The target is an anti-sigma factor antagonist from Bacillales.

Target sequence: MADIEIIDNGILIATLRGELDNHEANRIRTHISSSIFSGQVRSVIWNLEGLGFMDSAGIGLILGRMRDLVPVDGETLILNPSSTMEKIFNFSGLGSNIRRCTVDQAIGEIGGVLHEK

Starting nanobody, numbered sequentially rather than by an antibody scheme: ELQLVESGGGLVQAGGSLTVSCAASGDIRNVVLMGWSRQAPGKERELVAEISRLGFTIYADTVKGRFTISRDNAKNTLYLQMNSLKPEDTAMYYCAATFKRGVRLKAHWGQGTQVTVSG

Co-folded model of the target and the binder:
């Protein structure tokens, strides 16, 4: 299951829970990509605290949205993945995107960077 | 420095096949995605296909089932096999390497290789 929230400053928060099926993954991909292309979203926070399992489709979902953010120099944070998911992120080269923090703390981190511009 | 050299473009008849390649050299340690984008005259550049370090692939809907992206890690070379080519596939094809800079990704682009599909 997945919830998307877009807040001021162009930050999108994707909260993933349980297991993510292909239909839900496609819906999220389309929603997030269009929000980035429209200029509404410039940074994405993935809240994975409630996610029990992520397969290759889930990793592709995150990587693809990070690629979508390249033209707008956008940031991606990955919050609270399981230890198993953390290993996969490390092998994908995304270890430094991981944070062990609340959503509010992550918003503050991105807001500080955007403020400097 | 990271360098990307494309090759294999050319003129091909509709329905034909072509493989383009991209040799990567230099500092590849932070590269997390490699892929192909294309730009036809008068159109915006669009993503064609992308592959991650772990081999996960993404394809544009317009090329699914016809194009295959692959990578030879021993040669640091990216390939795009294009089958069942259509005149609409005519474009400059650019190799891209997407790499980490902090919590952001940056892209490095090749010079492009022209693919022209006639008929």
């Amino acid at each position: 299951m997945a919830d998307i929230e877009i807040i001021d400053n162009g930050i999108l928060i994707a909260t993933l829970r349980g297991e993510l099926d292909n239909h839900e993954a496609n819906r999220i991909r389309t929603h997030i990509s269009s929000s980035i292309f429209s200029g509404q979203v410039r940074s994405v926070i993935w809240n994975l605290e409630g996610l029990g399992f992520m397969d290759s489709a889930g990793i592709g979902l995150i990587l693809g949205r990070m690629r979508d953010l390249v033209p707008v120099d956008g940031e991606t944070l990955i919050l609270n993945p399981s230890s198993t998911m953390e290993k996969i992120f490390n092998f994908s080269g995304l270890g430094s995107n991981i944070r062990r923090c609340t959503v509010d703390q992550a918003i503050g981190e991105i807001g500080g960077v955007l403020h400097e511009k | 420095e990271l360098q990307l050299v494309e090759s294999g473009g050319g003129l091909v008849q509709a329905g034909g096949s072509l493989t383009v390649s991209c040799a990567a050299s230099g500092d590849i340690r932070n590269v997390v995605l490699m892929g192909w984008s294309r730009q036809a005259p008068g159109k915006e550049r669009e993503l064609v296909a992308e592959i991650s370090r772990l081999g996960f692939t993404i394809y544009a809907d317009t090329v699914k089932g016809r194009f295959t992206i692959s990578r030879d890690n021993a040669k640091n070379t990216l390939y795009l096999q294009m089958n069942s080519l259509k005149p609409e596939d005519t474009a400059m094809y650019y190799c891209a390497a997407t790499f980490k800079r902090g919590v952001r990704l940056k892209a490095h682009w090749g010079q492009g290789t022209q693919v022209t599909v006639s008929g």

All structures and changes in binding described here are computed predictions, not laboratory measurements.

## Variant 1: valine 103 to lysine

The first substitution changes valine 103 to lysine in the binder's third complementarity-determining region (CDR3). Val103 lies against Glu75 and Leu77 on a target strand, and its backbone hydrogen bonds to the target's Thr76 backbone and to Asn97.

The variant is expected to be a weaker binder, so the starting nanobody remains the parent sequence. Lysine keeps the strand contacts and forms salt bridges with target Glu75 and Glu109, but it loses the bond to Asn97 and brings a positive charge close to target Arg99. That repulsion may outweigh the new ion pairs.

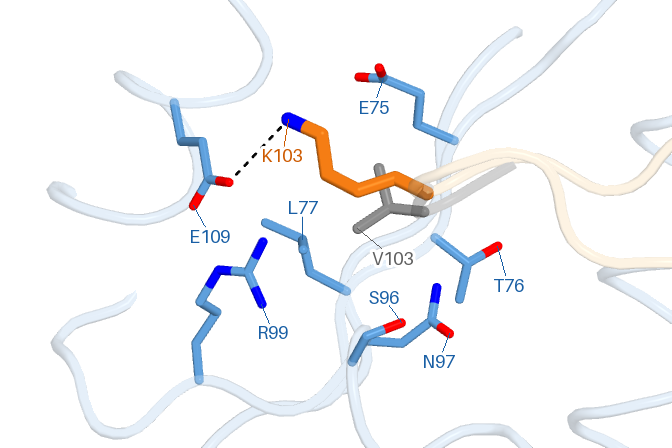
Valine 103 to lysine near target Glu75, Leu77, Arg99 and Glu109, with the old side chain gray, the new one orange and the target's residues blue. Throughout, dashed lines are the polar contacts of just the one model drawn; the text counts only contacts that most of the models share.

## Variant 2: arginine 53 to isoleucine

In CDR2, Arg53 rests on the target's Ser92 and Gly93, where a helix gives way to a loop. Changing arginine 53 to isoleucine leaves predicted binding about the same, and the parent sequence is kept.

Isoleucine reaches Ser92 but not Gly93, while the binder's neighboring Leu54 also comes to touch Ser92. The length and charge of arginine seem to contribute little here.

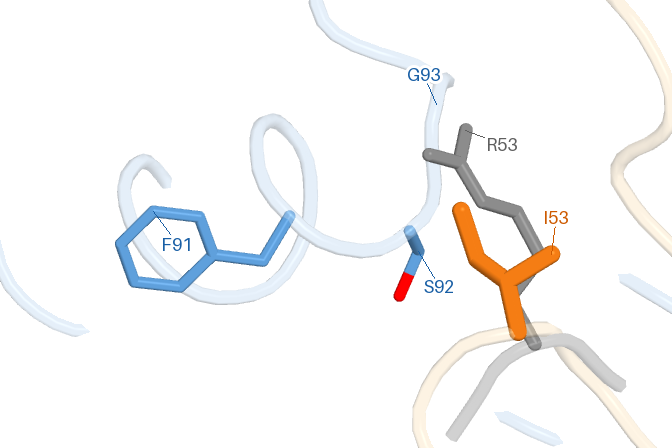
Arginine 53 to isoleucine beside target Phe91, Ser92 and Gly93.

## Variant 3: lysine 100 to tryptophan

Lys100 in CDR3 hydrogen bonds to Ser96 and Asn97 in a helical stretch of the target. With the substitution of lysine 100 to tryptophan, the nanobody is expected to be a much weaker binder, and the variant is discarded.

No reliable bound arrangement emerges, so the new contacts cannot be described. Plausibly, a rigid indole ring cannot fit where a slender, flexible side chain reaches its polar partners.

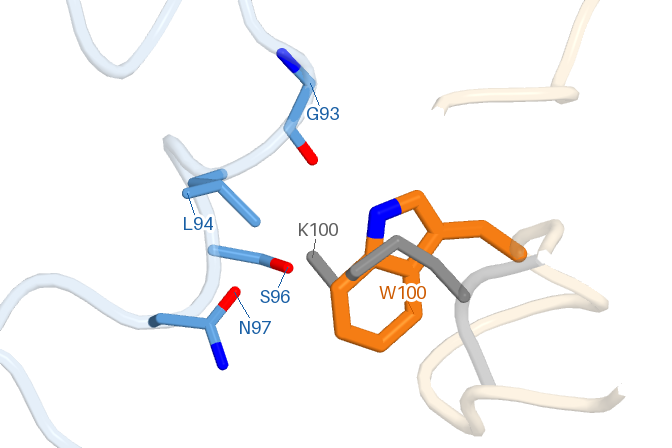
Lysine 100 to tryptophan, superimposed on the parent's pose near target Gly93, Leu94, Ser96 and Asn97.

## Variant 4: leucine 54 to isoleucine

This variant changes leucine 54 to isoleucine in CDR2, where the leucine meets the target's helical Phe91. It is expected to be a stronger binder and becomes the parent sequence.

Ile54 still contacts Phe91. Nearby, the binder's Phe56 leaves target Ile59 and settles against Ala57 and Gly60. Since the substitution only moves a branch closer to the backbone, the gain probably reflects shape, with CDR2 fitting the target's helices more closely.

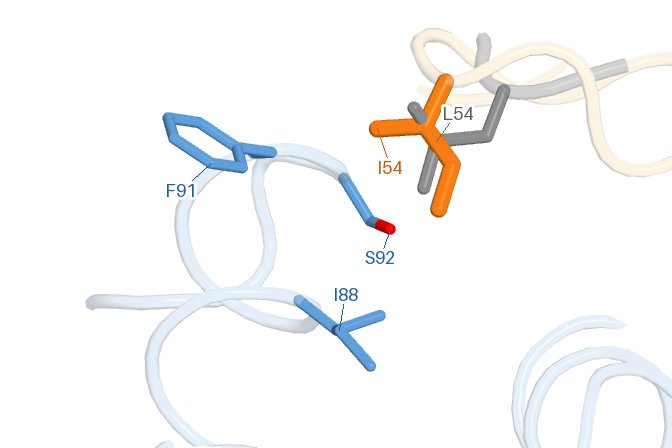
Leucine 54 to isoleucine with target Ile88, Phe91 and Ser92.

## Variant 5: threonine 98 to tyrosine

Thr98 in CDR3 only grazes Val70 on a target helix. Changing threonine 98 to tyrosine is expected to give a much stronger binder, and the substitution is carried forward.

Tyrosine lies against both Arg67 and Val70 of the target. Elsewhere, binder Lys100 gains a hydrogen bond to the backbone of target Gly93, while binder Leu33 loses contact with target Leu63. The ring probably fills space that threonine leaves empty, offering a flat face that suits both arginine and valine.

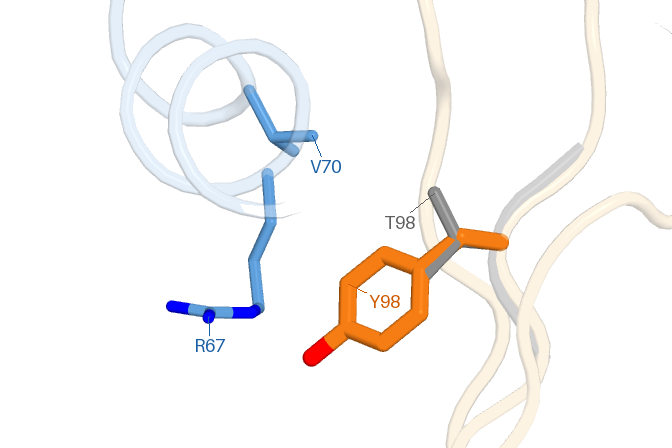
Threonine 98 to tyrosine beside target Arg67 and Val70.

## Variant 6: glycine 102 to serine

The substitution of glycine 102 to serine adds a small polar side chain to a CDR3 residue that just brushes target Ser96. The variant is expected to bind about as well as the parent sequence and is not adopted.

Serine's contact with Ser96 is equally marginal. The loop appears to accept the side chain without finding a partner on the target for its hydroxyl.

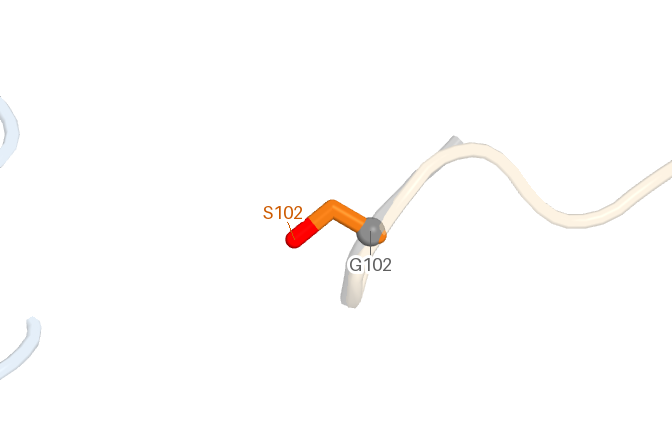
Glycine 102 to serine, with no target residue near enough to be drawn.

## Variant 7: positions 50, 54, 56 and 98

Four substitutions come together: glutamate 50 to lysine, isoleucine 54 to phenylalanine and phenylalanine 56 to methionine in CDR2, and tyrosine 98 to tryptophan in CDR3. In the parent sequence, Glu50 forms a salt bridge with target Arg67, and Ile54 touches target Phe91. Phe56 covers the target's Ser56, Ala57 and Gly60, and Tyr98 its Arg67 and Val70.

The combination is expected to be a far weaker binder, and none of it is kept. The prediction yields no trustworthy complex. Reversing the charge that faces Arg67 is a likely cause, but the larger rings could also crowd the interface, and no single substitution can be blamed.

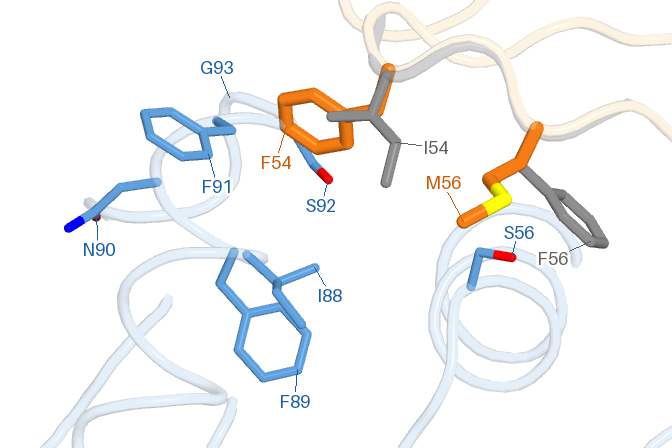
Phenylalanine 56 to methionine and isoleucine 54 to phenylalanine, overlaid on the parent's pose near target Ser56, Ile88, Phe91 and Ser92.

## Variant 8: leucine 105 to tyrosine

Leu105 in CDR3 sits on a hydrophobic patch formed by the target's helical Met66 and Val70. Changing leucine 105 to tyrosine is expected to make a much weaker binder, so leucine stays.

Tyrosine touches the same residues, and the contacts alone do not explain the loss. The site may be too confined for the ring, or may bury its hydroxyl without a partner.

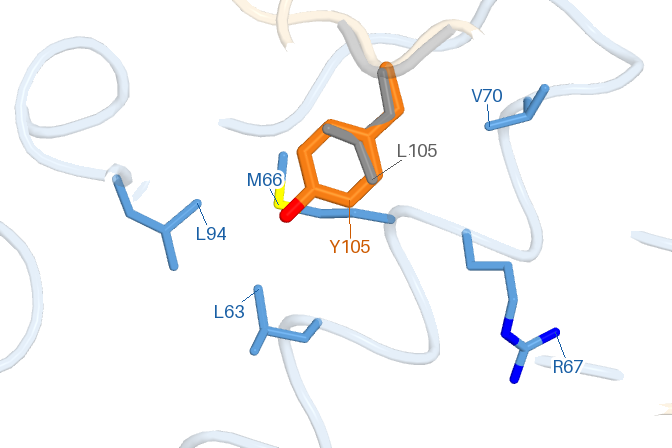
Leucine 105 to tyrosine among target Leu63, Met66, Arg67, Val70 and Leu94.

## Variant 9: positions 56, 58, 103 and 107

This variant combines phenylalanine 56 to isoleucine and isoleucine 58 to asparagine in CDR2 with valine 103 to threonine and alanine 107 to valine in CDR3. Beforehand, Phe56 contacts target Ser56, Ala57 and Gly60, and Val103 runs along the target strand from Glu75 to Leu77. Ile58 and Ala107 only skim the target's Gly60 and Val70, respectively.

The result is expected to be a stronger binder, and all four substitutions enter the parent sequence. Ile56 contacts target Ser56 and Ile59, Asn58 lightly touches target Arg67, and Val107 rests on target Val70. Thr103 keeps the backbone pairing with target Thr76 and the contact with Leu77, and hydrogen bonds to Glu75 and, through its backbone, to Asn97. Both packing and polar bonding may help, but this variant cannot separate their effects.

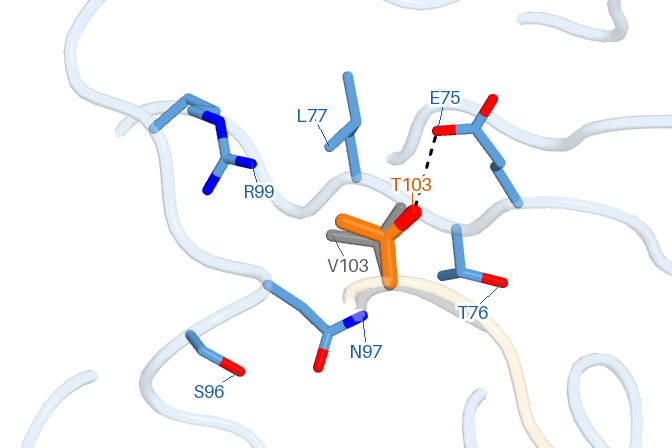
Valine 103 to threonine beside target Glu75, Thr76, Leu77 and Asn97.

## Variant 10: valine 107 to glycine

Changing valine 107 to glycine removes the CDR3 side chain that now rests on target Val70. Predicted binding is essentially unchanged, and the parent sequence retains valine.

Glycine scarcely reaches Val70. This contact therefore seems dispensable, and Val107 is unlikely to account for the preceding gain by itself.

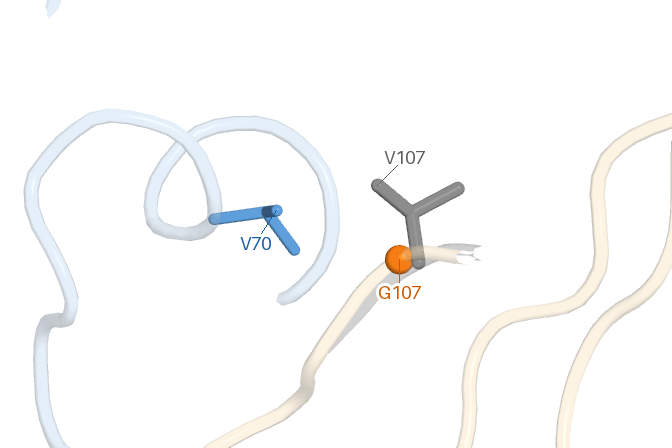
Valine 107 to glycine next to target Val70.

## Variant 11: arginine 53 to isoleucine in a new background

The substitution of arginine 53 to isoleucine recurs, this time in a parent sequence whose Arg53 contacts only target Ser92. The variant is expected to be neither a stronger nor a weaker binder, and it is set aside.

Isoleucine preserves the Ser92 contact. Similar outcomes in two backgrounds suggest that this part of CDR2 has no particular need for a positive charge.

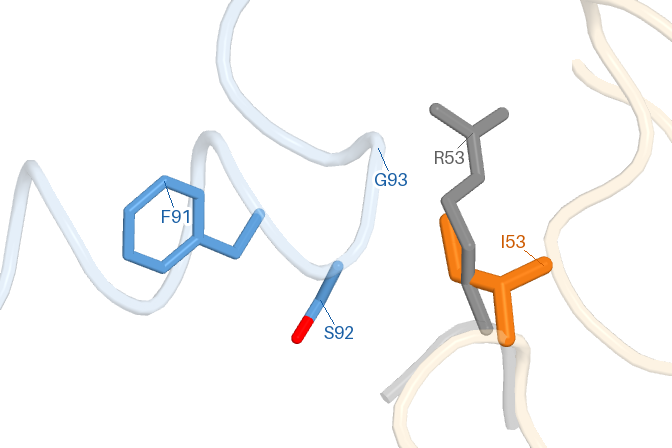
Arginine 53 to isoleucine in the later parent sequence, near target Phe91, Ser92 and Gly93.

## Variant 12: positions 29, 58, 99 and 100

The substitutions are arginine 29 to serine in CDR1, asparagine 58 to glutamate in CDR2, and phenylalanine 99 to tyrosine and lysine 100 to glutamine in CDR3. The binder's Arg29 and Phe99 have no consistent contact with the target, and its Asn58 grazes target Arg67. Its Lys100 hydrogen bonds to the target's Ser96, Asn97 and Gly93 backbone.

Together they are expected to give a comparable binder, and the parent sequence stands. Ser29 and Tyr99 still find no steady partner, while Glu58 forms salt bridges with the target's own Arg29 and Arg67. Gln100 keeps the bonds to Gly93 and Asn97, and target Ser96 bonds instead to the backbone of binder Gly102. Binder Leu33 regains target Leu63, and binder Thr103 leans on target Glu75 but loses its bond to Asn97.

Gains and losses may cancel. Alternatively, the new salt bridges may be worth little, as is common when charged groups must shed water to pair.

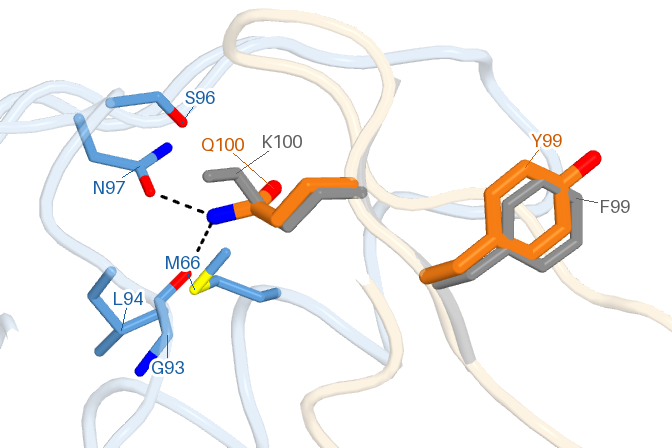
Lysine 100 to glutamine and phenylalanine 99 to tyrosine, with target Met66, Gly93, Ser96 and Asn97.

## Variant 13: threonine 103 to valine

Changing threonine 103 to valine restores the starting CDR3 residue. The threonine touches target Leu77 and hydrogen bonds to the target's Glu75, Asn97 and Thr76 backbone. No appreciable change in binding is predicted, and threonine is retained.

Valine lies against Glu75 and Leu77 and keeps the backbone pairing, but lacks the bonds to Glu75 and Asn97. Those bonds apparently add little, so Thr103 alone is also unlikely to explain the gain in variant 9.

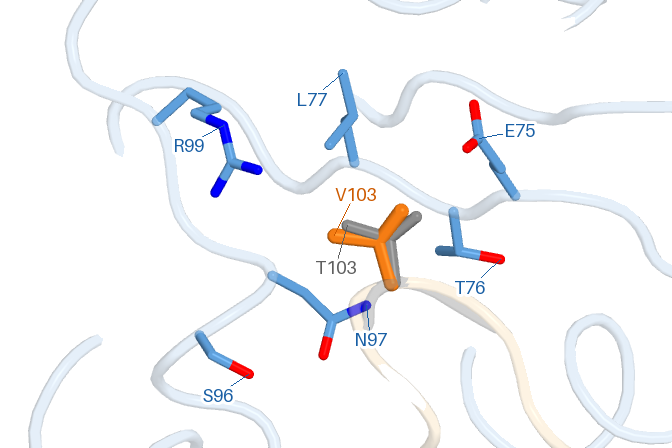
Threonine 103 to valine alongside target Glu75, Thr76, Leu77 and Asn97.

## Variant 14: arginine 53 to glutamate

The substitution of arginine 53 to glutamate reverses the charge of the CDR2 residue resting on target Ser92. The variant is expected to be a binder of similar strength and does not replace the parent sequence.

Glutamate makes only glancing contact with target Phe91 and Ser92. Positive, negative and hydrophobic residues fare alike here, which suggests that the side chain contributes little to recognition.

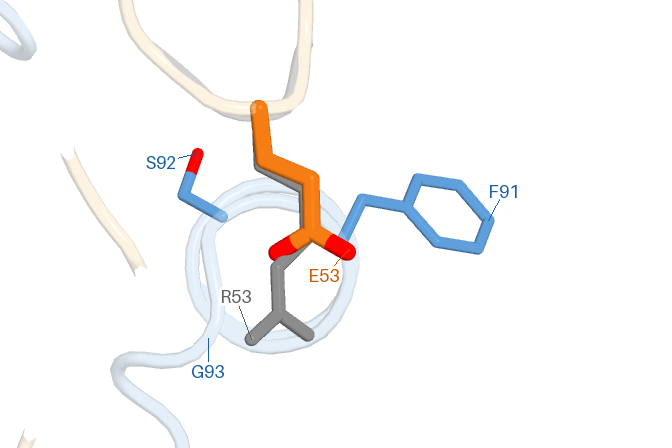
Arginine 53 to glutamate near target Phe91, Ser92 and Gly93.

## Variant 15: threonine 103 to tyrosine

Changing threonine 103 to tyrosine puts an aromatic ring where CDR3 meets the target's Glu75, Thr76, Leu77 and Asn97. Expected binding stays about level, and the parent sequence is unchanged.

Tyrosine keeps the Thr76 backbone pairing, contacts Glu75 and Leu77, and extends to touch and hydrogen bond with target Arg99 and Glu109. The bonds to Glu75 and Asn97 disappear, as does the one between binder Lys100 and target Gly93, perhaps offsetting the additions. Since a large neutral residue is tolerated, the earlier result with lysine more probably reflects charge than size.

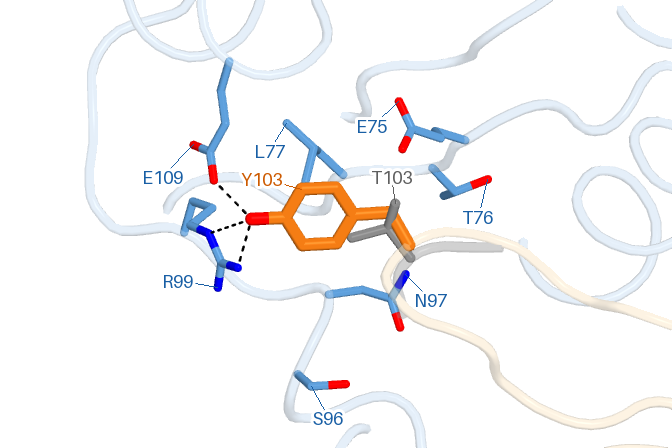
Threonine 103 to tyrosine with target Glu75, Thr76, Leu77, Arg99 and Glu109.

## Variant 16: serine 52 to tryptophan

Ser52 in CDR2 is just within reach of Leu63 on a target helix. With the substitution of serine 52 to tryptophan, the nanobody is expected to be a weaker binder, and serine is kept.

Tryptophan packs against Leu63. Binder Ile54 gains contact with target Ser92, and binder Lys100 with target Met66 and Leu94. These added contacts do not account for the decline, though the bulky ring may force the loops into a less favorable fit.

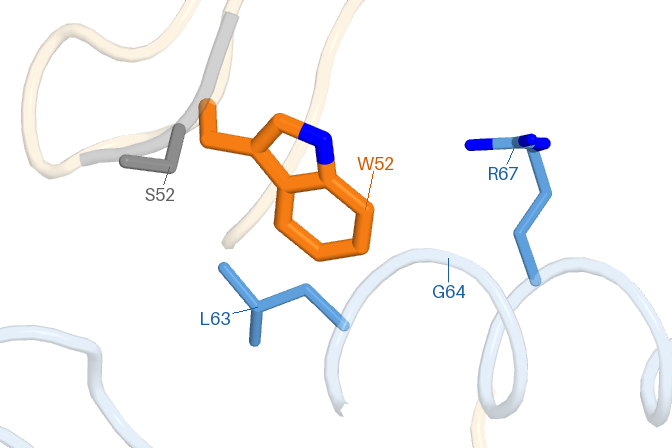
Serine 52 to tryptophan beside target Leu63, Gly64 and Arg67.

## The resulting nanobody

The best design overall is variant 9, which is expected to be a much stronger binder than the starting nanobody and has a confidently predicted interface. It differs from the start by Ile54, Ile56, Asn58, Tyr98, Thr103 and Val107.

Final sequence: ELQLVESGGGLVQAGGSLTVSCAASGDIRNVVLMGWSRQAPGKERELVAEISRIGITNYADTVKGRFTISRDNAKNTLYLQMNSLKPEDTAMYYCAAYFKRGTRLKVHWGQGTQVTVSG

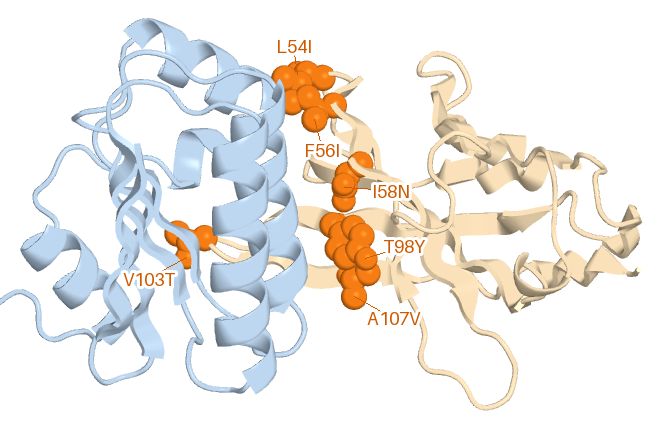
The whole final complex, with the target pale blue, the binder pale orange and the side chains that differ from the start shown as orange spheres.

## What the target asks of a binder

The predictions favor close coverage of the target helix bearing Met66, Arg67 and Val70. Tyrosine at binder position 98 spans Arg67 and Val70 and gives the largest predicted gain from a single substitution, while leucine at 105 suits Met66. Binder Glu50 and framework Leu47 also meet Arg67, although neither is tested alone. In CDR2, isoleucine is preferred to leucine at 54, against target Phe91. The binder's Ile56 and Asn58 are supported only as members of a favorable combination.

Along CDR3, the predictions favor a slender hydrogen bond donor at 100, facing target Gly93, Ser96 and Asn97. Lysine serves, and glutamine may too. Position 103 accepts neutral valine, threonine or tyrosine, each keeping the backbone pairing with target Thr76. The binder's Arg104 and Lys106, never varied, offer positive charge to the acidic patch of target Asp73 and Glu75. Binder positions 53, 102 and 107 appear indifferent to the substitutions tried.

The predictions argue against tryptophan at 52 or 100, tyrosine at 105 and a positive charge at 103 beside target Arg99. Less certainly, they disfavor a positive charge at 50 facing target Arg67. Extra contacts alone do not ensure stronger predicted binding: the favored side chains are those whose size and charge appear to match the surface they face.